The target is a HIT domain-containing protein from Francisella tularensis: TLDSRLAADTFEVCEDLDCKILVMNNSIVSWFIVVPFTDRTEWYQLDDSQQYNINKIINKLSDFIVKEYNADKLNGATIGNVVRQLHIHVVGRFESDPV

The starting binder is a nanobody: QVQLAESGGGLVQPGGSLRLSCSASGGLKSMISEGWYRQAPGKQRELVASIDSIFNGKTNYADSVKGRFTISRDNVEKRVYLEMNNLKPEDTAVYYCNALRPGAEYWGQGTQVTVSS

Predicted starting complex, target first:
Amino acid sequence: TLDSRLAADTFEVCEDLDCKILVMNNSIVSWFIVVPFTDRTEWYQLDDSQQYNINKIINKLSDFIVKEYNADKLNGATIGNVVRQLHIHVVGRFESDPV
Amino acid sequence: QVQLAESGGGLVQPGGSLRLSCSASGGLKSMISEGWYRQAPGKQRELVASIDSIFNGKTNYADSVKGRFTISRDNVEKRVYLEMNNLKPEDTAVYYCNALRPGAEYWGQGTQVTVSS
Repeated sequence: TLDSRLAADTFEVCEDLDCKILVMNNSIVSWFIVVPFTDRTEWYQLDDSQQYNINKIINKLSDFIVKEYNADKLNGATIGNVVRQLHIHVVGRFESDPV
Repeated sequence: QVQLAESGGGLVQPGGSLRLSCSASGGLKSMISEGWYRQAPGKQRELVASIDSIFNGKTNYADSVKGRFTISRDNVEKRVYLEMNNLKPEDTAVYYCNALRPGAEYWGQGTQVTVSS
């Protein structure tokens, strides 16, 4: 079940490898969110196969962002102070962006 | 900017077929997903089918259309298609083309599909 705050702020792109892939619906940068199908709230609590699958998704997103949007850097993080459901941010950044 | 236009709707008998087409005047480059939604009178708009641009064209279908509808995309012609087979009266709705970019969502004006004896 997707956290309602994540659902409200995003468009759903697809599901792959037991993850829901989302994109922020109101962002000037390429801001994707990966939500694994898990009740665990922390990255380190995932088993090796889950971590491997999420890493594959992050790599595909990263390659797409760089190649398609010419991002200067990528930011990757899991930050859950407000939304406790485990979610991983993958964000394309530009030297010129105001974020 | 991107403008989406649907075509191919119409009246068809149960068991029949239709092919919907969606053209993108600004092209489909840099889109992360395209899809078809439908809305029947008195109902909420619902996803029918989607196709992604990140994970090698992974598709998703509503359960009610699986096995009968097929989404596809032609990046050269800048078009998205919905092949609808074995149509049922409950498929009657306005069908909308949709496309996504980070931070943006685009919709067509809709095309009517009516399945009736």

The site spans target strands carrying F11, V13, C14, D16, V23 and F32, a helical stretch from I57 to Y69, and a loop around S27. Both chains are numbered sequentially, without an antibody numbering scheme. All structures and binding outcomes here come from computation, not experiment. The starting nanobody is our first lead.

Does S30K+G103L make the binder less effective? Binder S30, in CDR1, hydrogen-bonds to target E68 and Y69, while G103, in CDR3, pairs backbones with target M24.

Result: Yes, it is predicted to be less effective. No reliable pose emerges. Both positions bind through their backbones, so larger side chains may crowd a close approach.

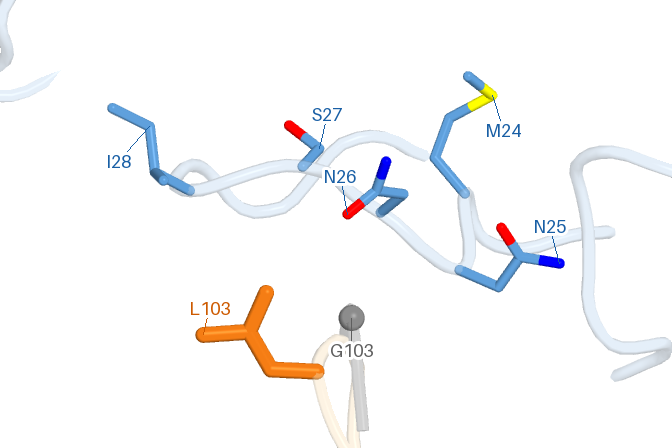
G103L near target M24 through I28, with the old side chain gray, the new one orange and target residues blue. The close-ups each come from a single predicted structure, whose polar contacts are dashed; only those that persist from model to model count as bonds in the text.

Does F55Y+K58T enhance affinity, reduce it or leave it alone? In CDR2, F55 rests against target C14, I21, I57, K60 and L61, and K58 forms a salt bridge with target D16.

Result: It reduces predicted affinity. Y55 hydrogen-bonds to D16 but leaves I57 and L61, and T58 finds no lasting partner. One hydrogen bond probably cannot repay the lost packing and salt bridge.

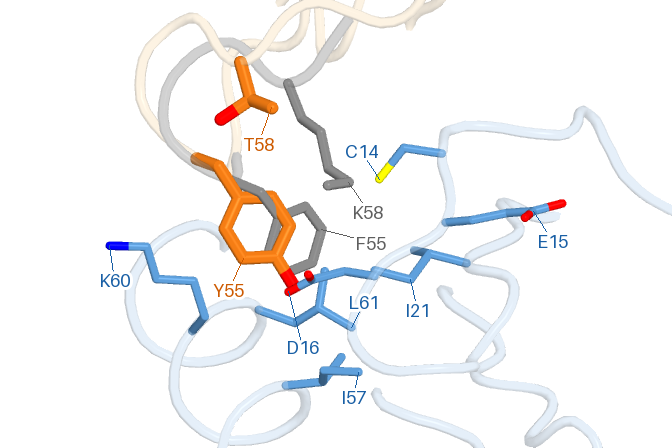
F55Y+K58T with target C14, D16, I57 and L61.

What effect does I32L+K58H have? Binder I32, in CDR1, touches target V23, F32 and F64, and K58 pairs with target D16.

Result: Modelled binding is about the same, so the lead stays. L32 adds target V13 and Y69, and H58 hydrogen-bonds to the target's E15 backbone. These gains may offset losses that include the salt bridges to D16 and E68.

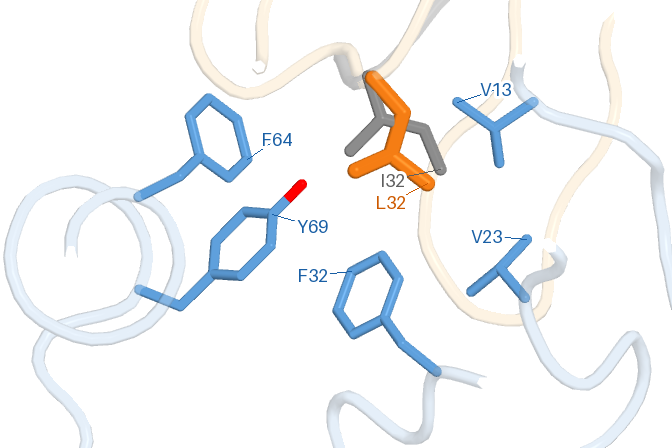
I32L among target V13, V23, F32, F64 and Y69.

How would K58H+E105Y change the interaction? Binder K58 holds target D16, and E105, in CDR3, lies against target F11.

Result: It is predicted to weaken it. H58 hydrogen-bonds to D16 and Y105 keeps F11, but backbone bonds to target E68 and M24 disappear. Since K58H was tolerated alongside I32L, the tyrosine may be unsettling the fit.

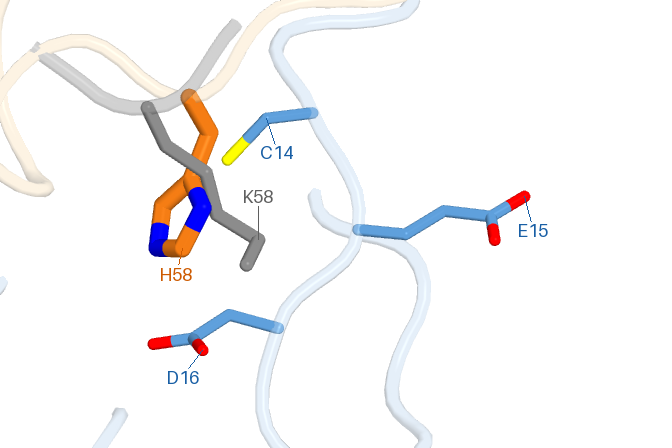
K58H beside target C14, E15 and D16.

Weaker or stronger with N56D+P102R? N56, in CDR2, grazes target K60, and P102, in CDR3, sits against target V23, S30, F32 and Y69.

Result: Neither, by prediction. D56 forms a salt bridge with K60, and R102 trades V23 and F32 for target V29 and F94. Backbone bonds to target E68 and M24 go, perhaps cancelling the gains.

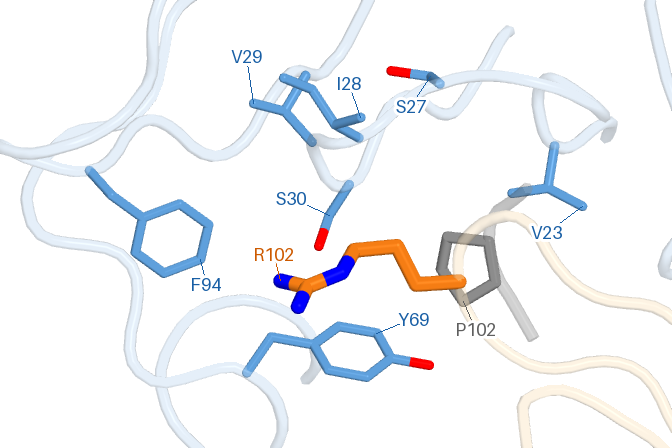
P102R with target V23, V29, S30, Y69 and F94.

Does S30P+S33P make a better or a worse binder? Binder S30 bonds to target E68 and Y69, while S33, also in CDR1, only brushes target V13.

Result: A far worse one in the model, with no dependable pose. Proline lacks a backbone NH and restricts the chain, so two could well distort this loop.

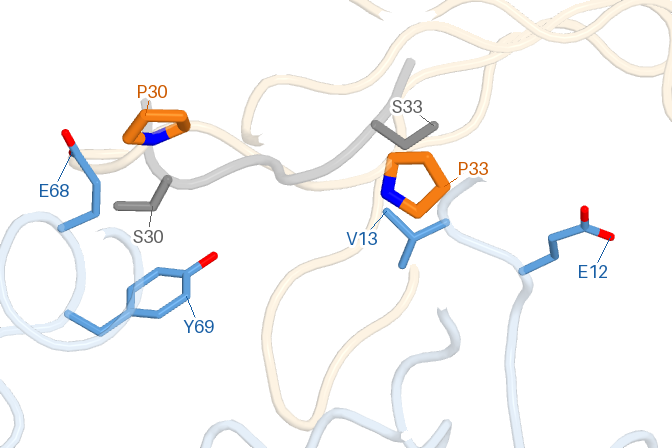
S30P+S33P near target E12, V13, E68 and Y69.

Does S30G+E105M make the binder less effective? Binder S30 uses its side chain on target E68 and its backbone on E68 and Y69; E105 touches target F11.

Result: No, it is predicted to be more effective, and becomes the current lead. G30 keeps both backbone bonds, M105 keeps F11, and binder L100 gains target V23. Methionine plausibly suits an aromatic neighbour better than glutamate does, though either change could be responsible.

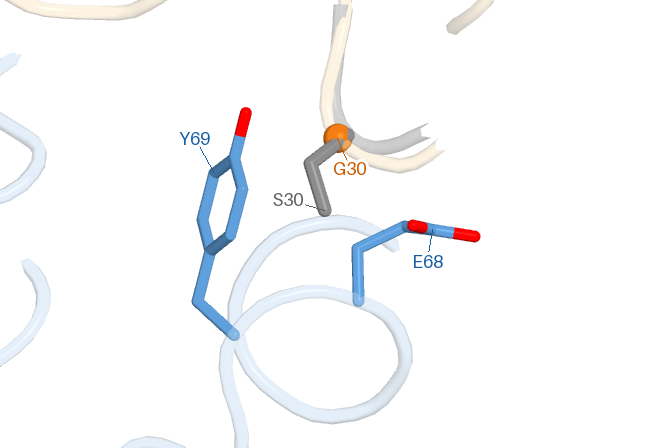
S30G beside target E68 and Y69.

Is I54R+F55L affinity-enhancing, reducing or neutral? I54, in CDR2, nestles against target F32, L61 and F64, with F55 covering the adjoining patch.

Result: Strongly affinity-reducing, by prediction. The model cannot settle on a complex. Placing arginine's charge among three hydrophobic residues is a likely cause.

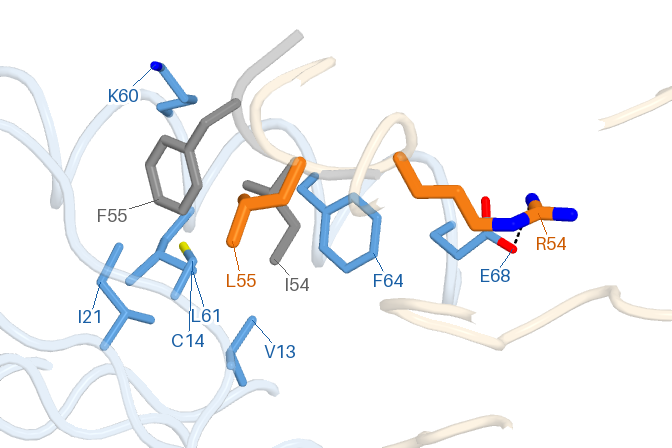
I54R+F55L with target C14, I21, L61 and F64.

What does K58E+G103M do to binding? In the current lead, K58 touches target E15 and pairs with D16, and G103 bonds to target M24.

Result: Predicted binding suffers. E58 puts a negative charge near D16, which should repel it. M103 touches target S27, I28 and V29 but gives up the M24 bond.

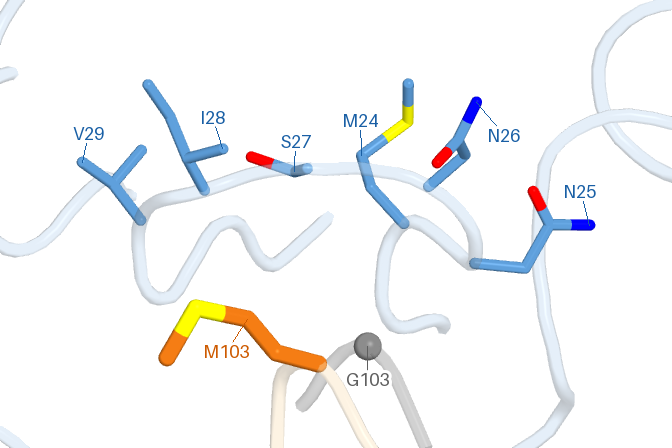
G103M along target M24 through V29.

How would K29Q+F55W alter the interaction? Binder K29, in CDR1, forms a salt bridge with target E68, and F55 spans the patch from target C14 to L61.

Result: The model expects little change. Q29 hydrogen-bonds to E68, and W55 keeps target C14, I21 and K60 while losing I57 and L61. Both seem to preserve enough of the original chemistry.

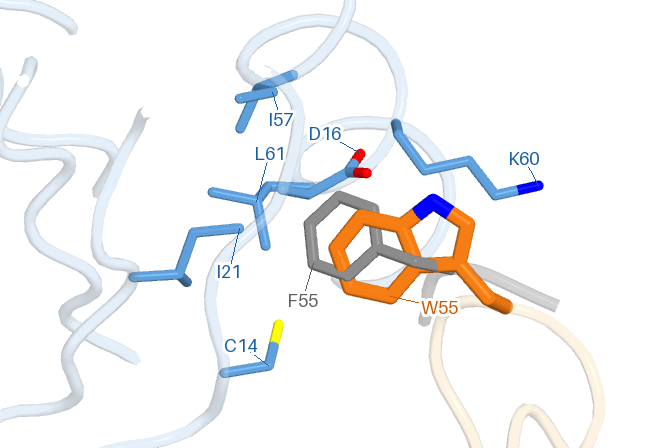
F55W with target C14, I21, I57, K60 and L61.

Weaker or stronger with G30S+I54R? Binder G30 makes backbone bonds to target E68 and Y69, and I54 contacts target F32, L61 and F64.

Result: Predicted to be much weaker, with no credible pose. Serine was compatible with the starting complex, so suspicion again falls on arginine at this greasy spot.

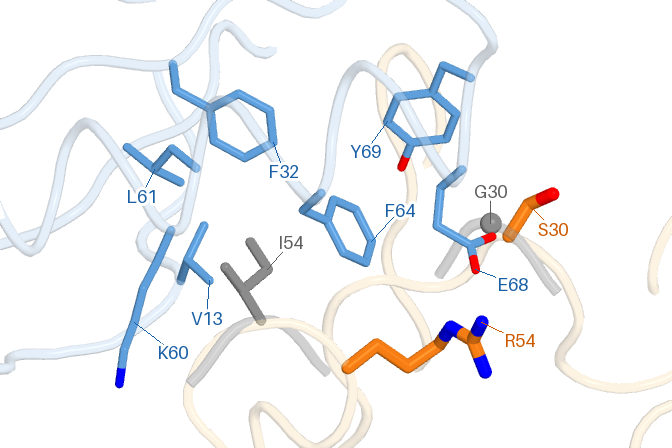
G30S+I54R, laid onto the earlier design's pose, near target F32, L61, F64, E68 and Y69.

Is the binder better or worse with N56S+K58Y? Binder N56 skims target K60, and K58 engages target E15 and D16.

Result: Neither; it stays comparable in the model. S56 has no regular partner, while Y58 lies against target C14 and hydrogen-bonds to D16. That may substitute for the salt bridge.

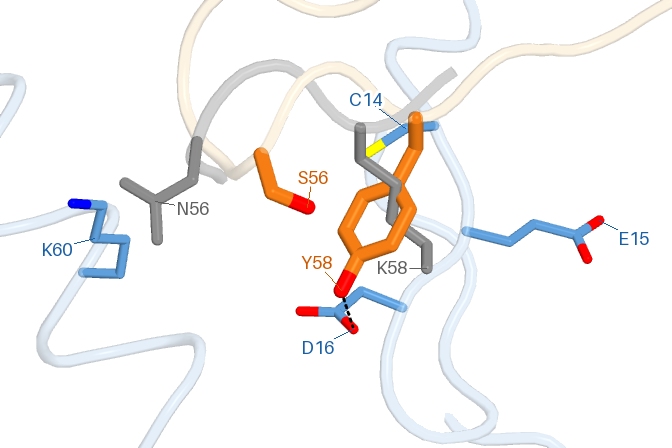
N56S+K58Y with target C14, E15, D16 and K60.

Does S33R+F55L make the binder less effective? Binder S33 scarcely reaches target V13, while F55 touches target C14, I21, I57, K60 and L61.

Result: No, it is predicted to be about equally effective. L55 touches only target C14 and D16, but R33 leans on V13 and bonds to the target's E12 backbone, possibly compensating. Leucine's tolerance here further implicates I54R in the earlier pairing.

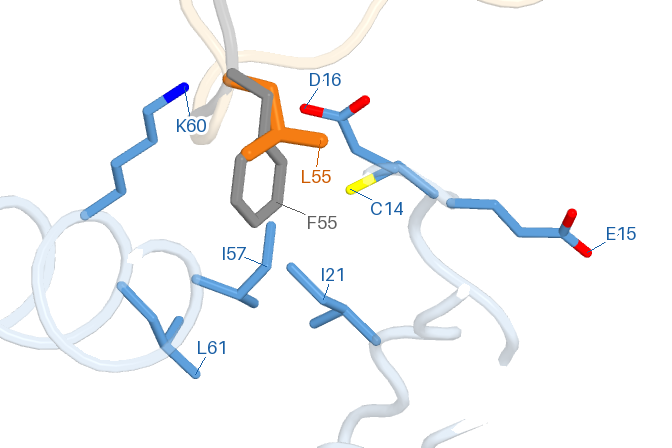
F55L with target C14, D16, I21 and L61.

Does F55M+P102I raise affinity, lower it or neither? Binder F55 covers the patch around target I21, and P102 meets target V23, S30, F32 and Y69.

Result: Neither, as computed. M55 retains most of phenylalanine's partners. I102 swaps V23 for target I28 and adds a backbone bond to Y69, while binder G103 loses target M24. These hydrophobic replacements look like an even trade.

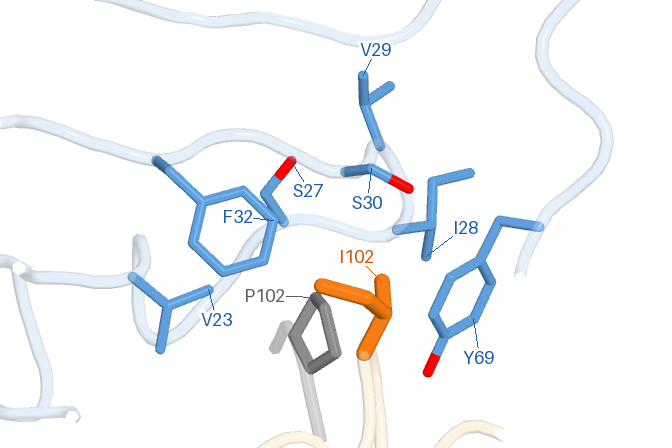
P102I among target V23, I28, S30, F32 and Y69.

What is the effect of I32W+I54Q? In the current lead, binder I32 touches target V13, V23, F32 and F64, and I54 shares the last two, adding L61.

Result: Predicted binding suffers badly, and the pose becomes uncertain. Tryptophan may be too bulky, glutamine too polar, or both.

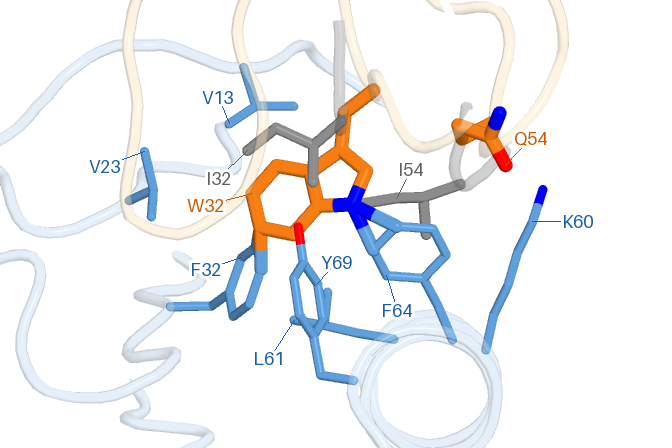
I32W+I54Q with target V13, V23, F32, L61 and F64.

How would S53N+R101W change the interaction? S53, in CDR2, just brushes target F64, and R101, in CDR3, has no consistent target contact.

Result: It is predicted to strengthen it, and this mutant becomes the current lead. N53 still only grazes F64, and W101 has no stable partner either. Elsewhere, binder K58 gains target C14 while a few contacts drop away. The contacts do not explain the improvement.

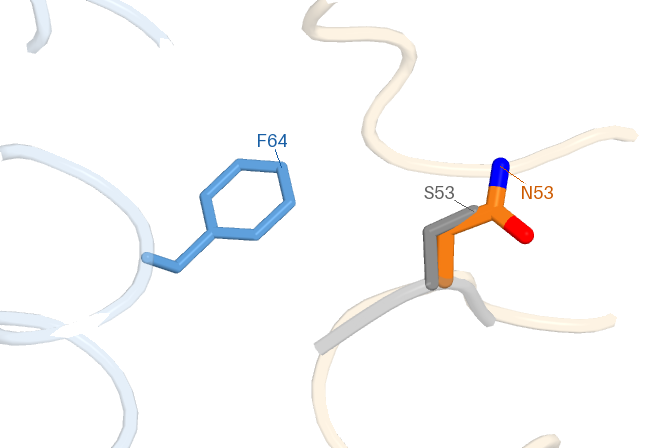
S53N beside target F64.

Weaker or stronger with I32L+G103K? Binder I32 now touches target V13, V23 and F32, and G103 still bonds to target M24.

Result: Weaker, by prediction. L32 adds target F64, but K103 rests on target S27 without the M24 bond, and binder I54 and F55 each lose a hydrophobic partner. With I32L tolerated earlier, a long side chain at 103 is the likelier cause.

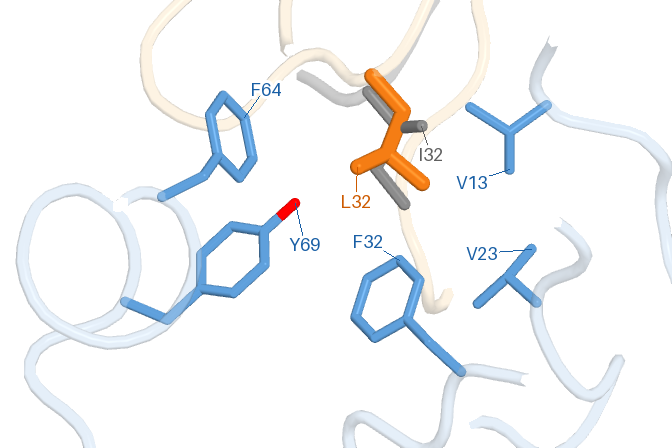
I32L with target V13, V23, F32 and F64.

Does L100N+G103S give a better or a worse binder? L100, in CDR3, lies against target F11 and V23, and G103 pairs with target M24.

Result: Neither; predicted binding is comparable. N100 keeps F11, and S103 lightly touches target S27. The M24 bond goes, suggesting that side-chain size at 103 matters more than that bond alone.

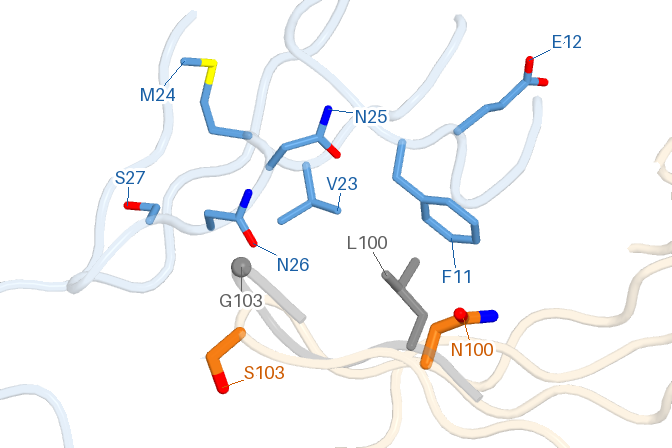
L100N+G103S near target F11, V23, M24 and S27.

Does F55Q+L100Y make the binder less effective? Binder F55 covers target C14, I21, I57, K60 and L61, and L100 touches target F11 and V23.

Result: Yes, far less effective in the model, which finds no convincing pose. Glutamine probably suits the hydrophobic patch poorly, though tyrosine could also crowd position 100.

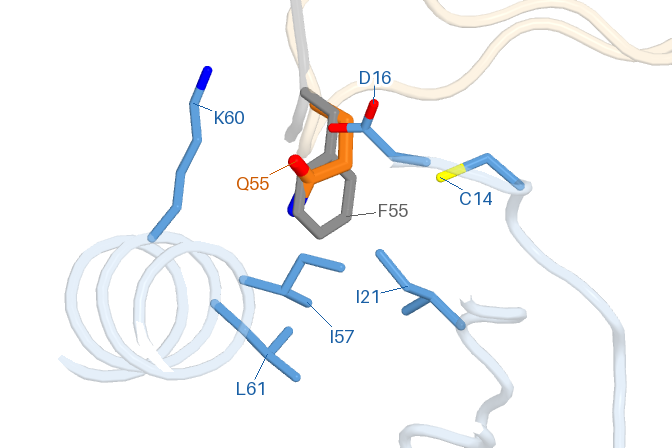
F55Q with target C14, I21, I57, K60 and L61.

The best design carries S30G+S53N+R101W+E105M. It is predicted to bind far better than the start, with moderate confidence in the modelled interface.

Its sequence is: QVQLAESGGGLVQPGGSLRLSCSASGGLKGMISEGWYRQAPGKQRELVASIDNIFNGKTNYADSVKGRFTISRDNVEKRVYLEMNNLKPEDTAVYYCNALWPGAMYWGQGTQVTVSS

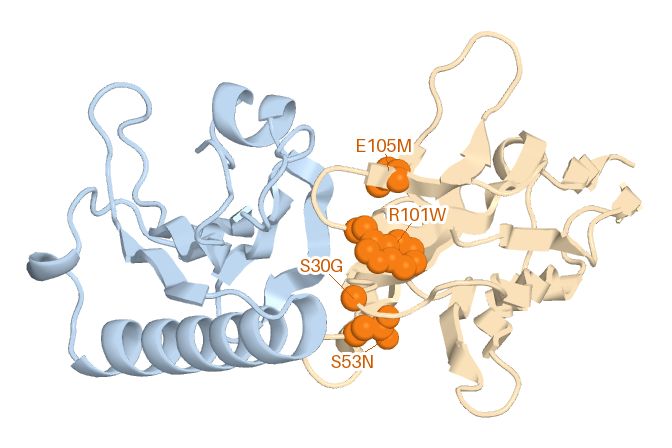
The final complex, with the target pale blue, the binder pale orange and side chains that differ from the start as orange spheres.

So what does this target want? The predictions favor a hydrophobic centre: binder I32 against target V13, V23 and F32, I54 against F32, L61 and F64, and F55 over C14, I21 and the helix. Leucine can serve at binder position 32, and tryptophan, methionine or leucine at 55, though every change was tested in a pair.

Around that centre, they favor small residues at binder positions 30 and 103, whose backbones approach target E68, Y69 and M24. Binder position 58 suits lysine, or a hydrogen-bonding ring such as tyrosine, facing target D16. Binder L100 and M105 cover target F11, and P102 meets Y69. N53 and W101 belong to the best design, for reasons that remain unclear.

In the binder, the predictions argue against arginine or glutamine at 54, glutamine at 55, a negative charge at 58, prolines at 30 and 33, and long side chains at 30 or 103.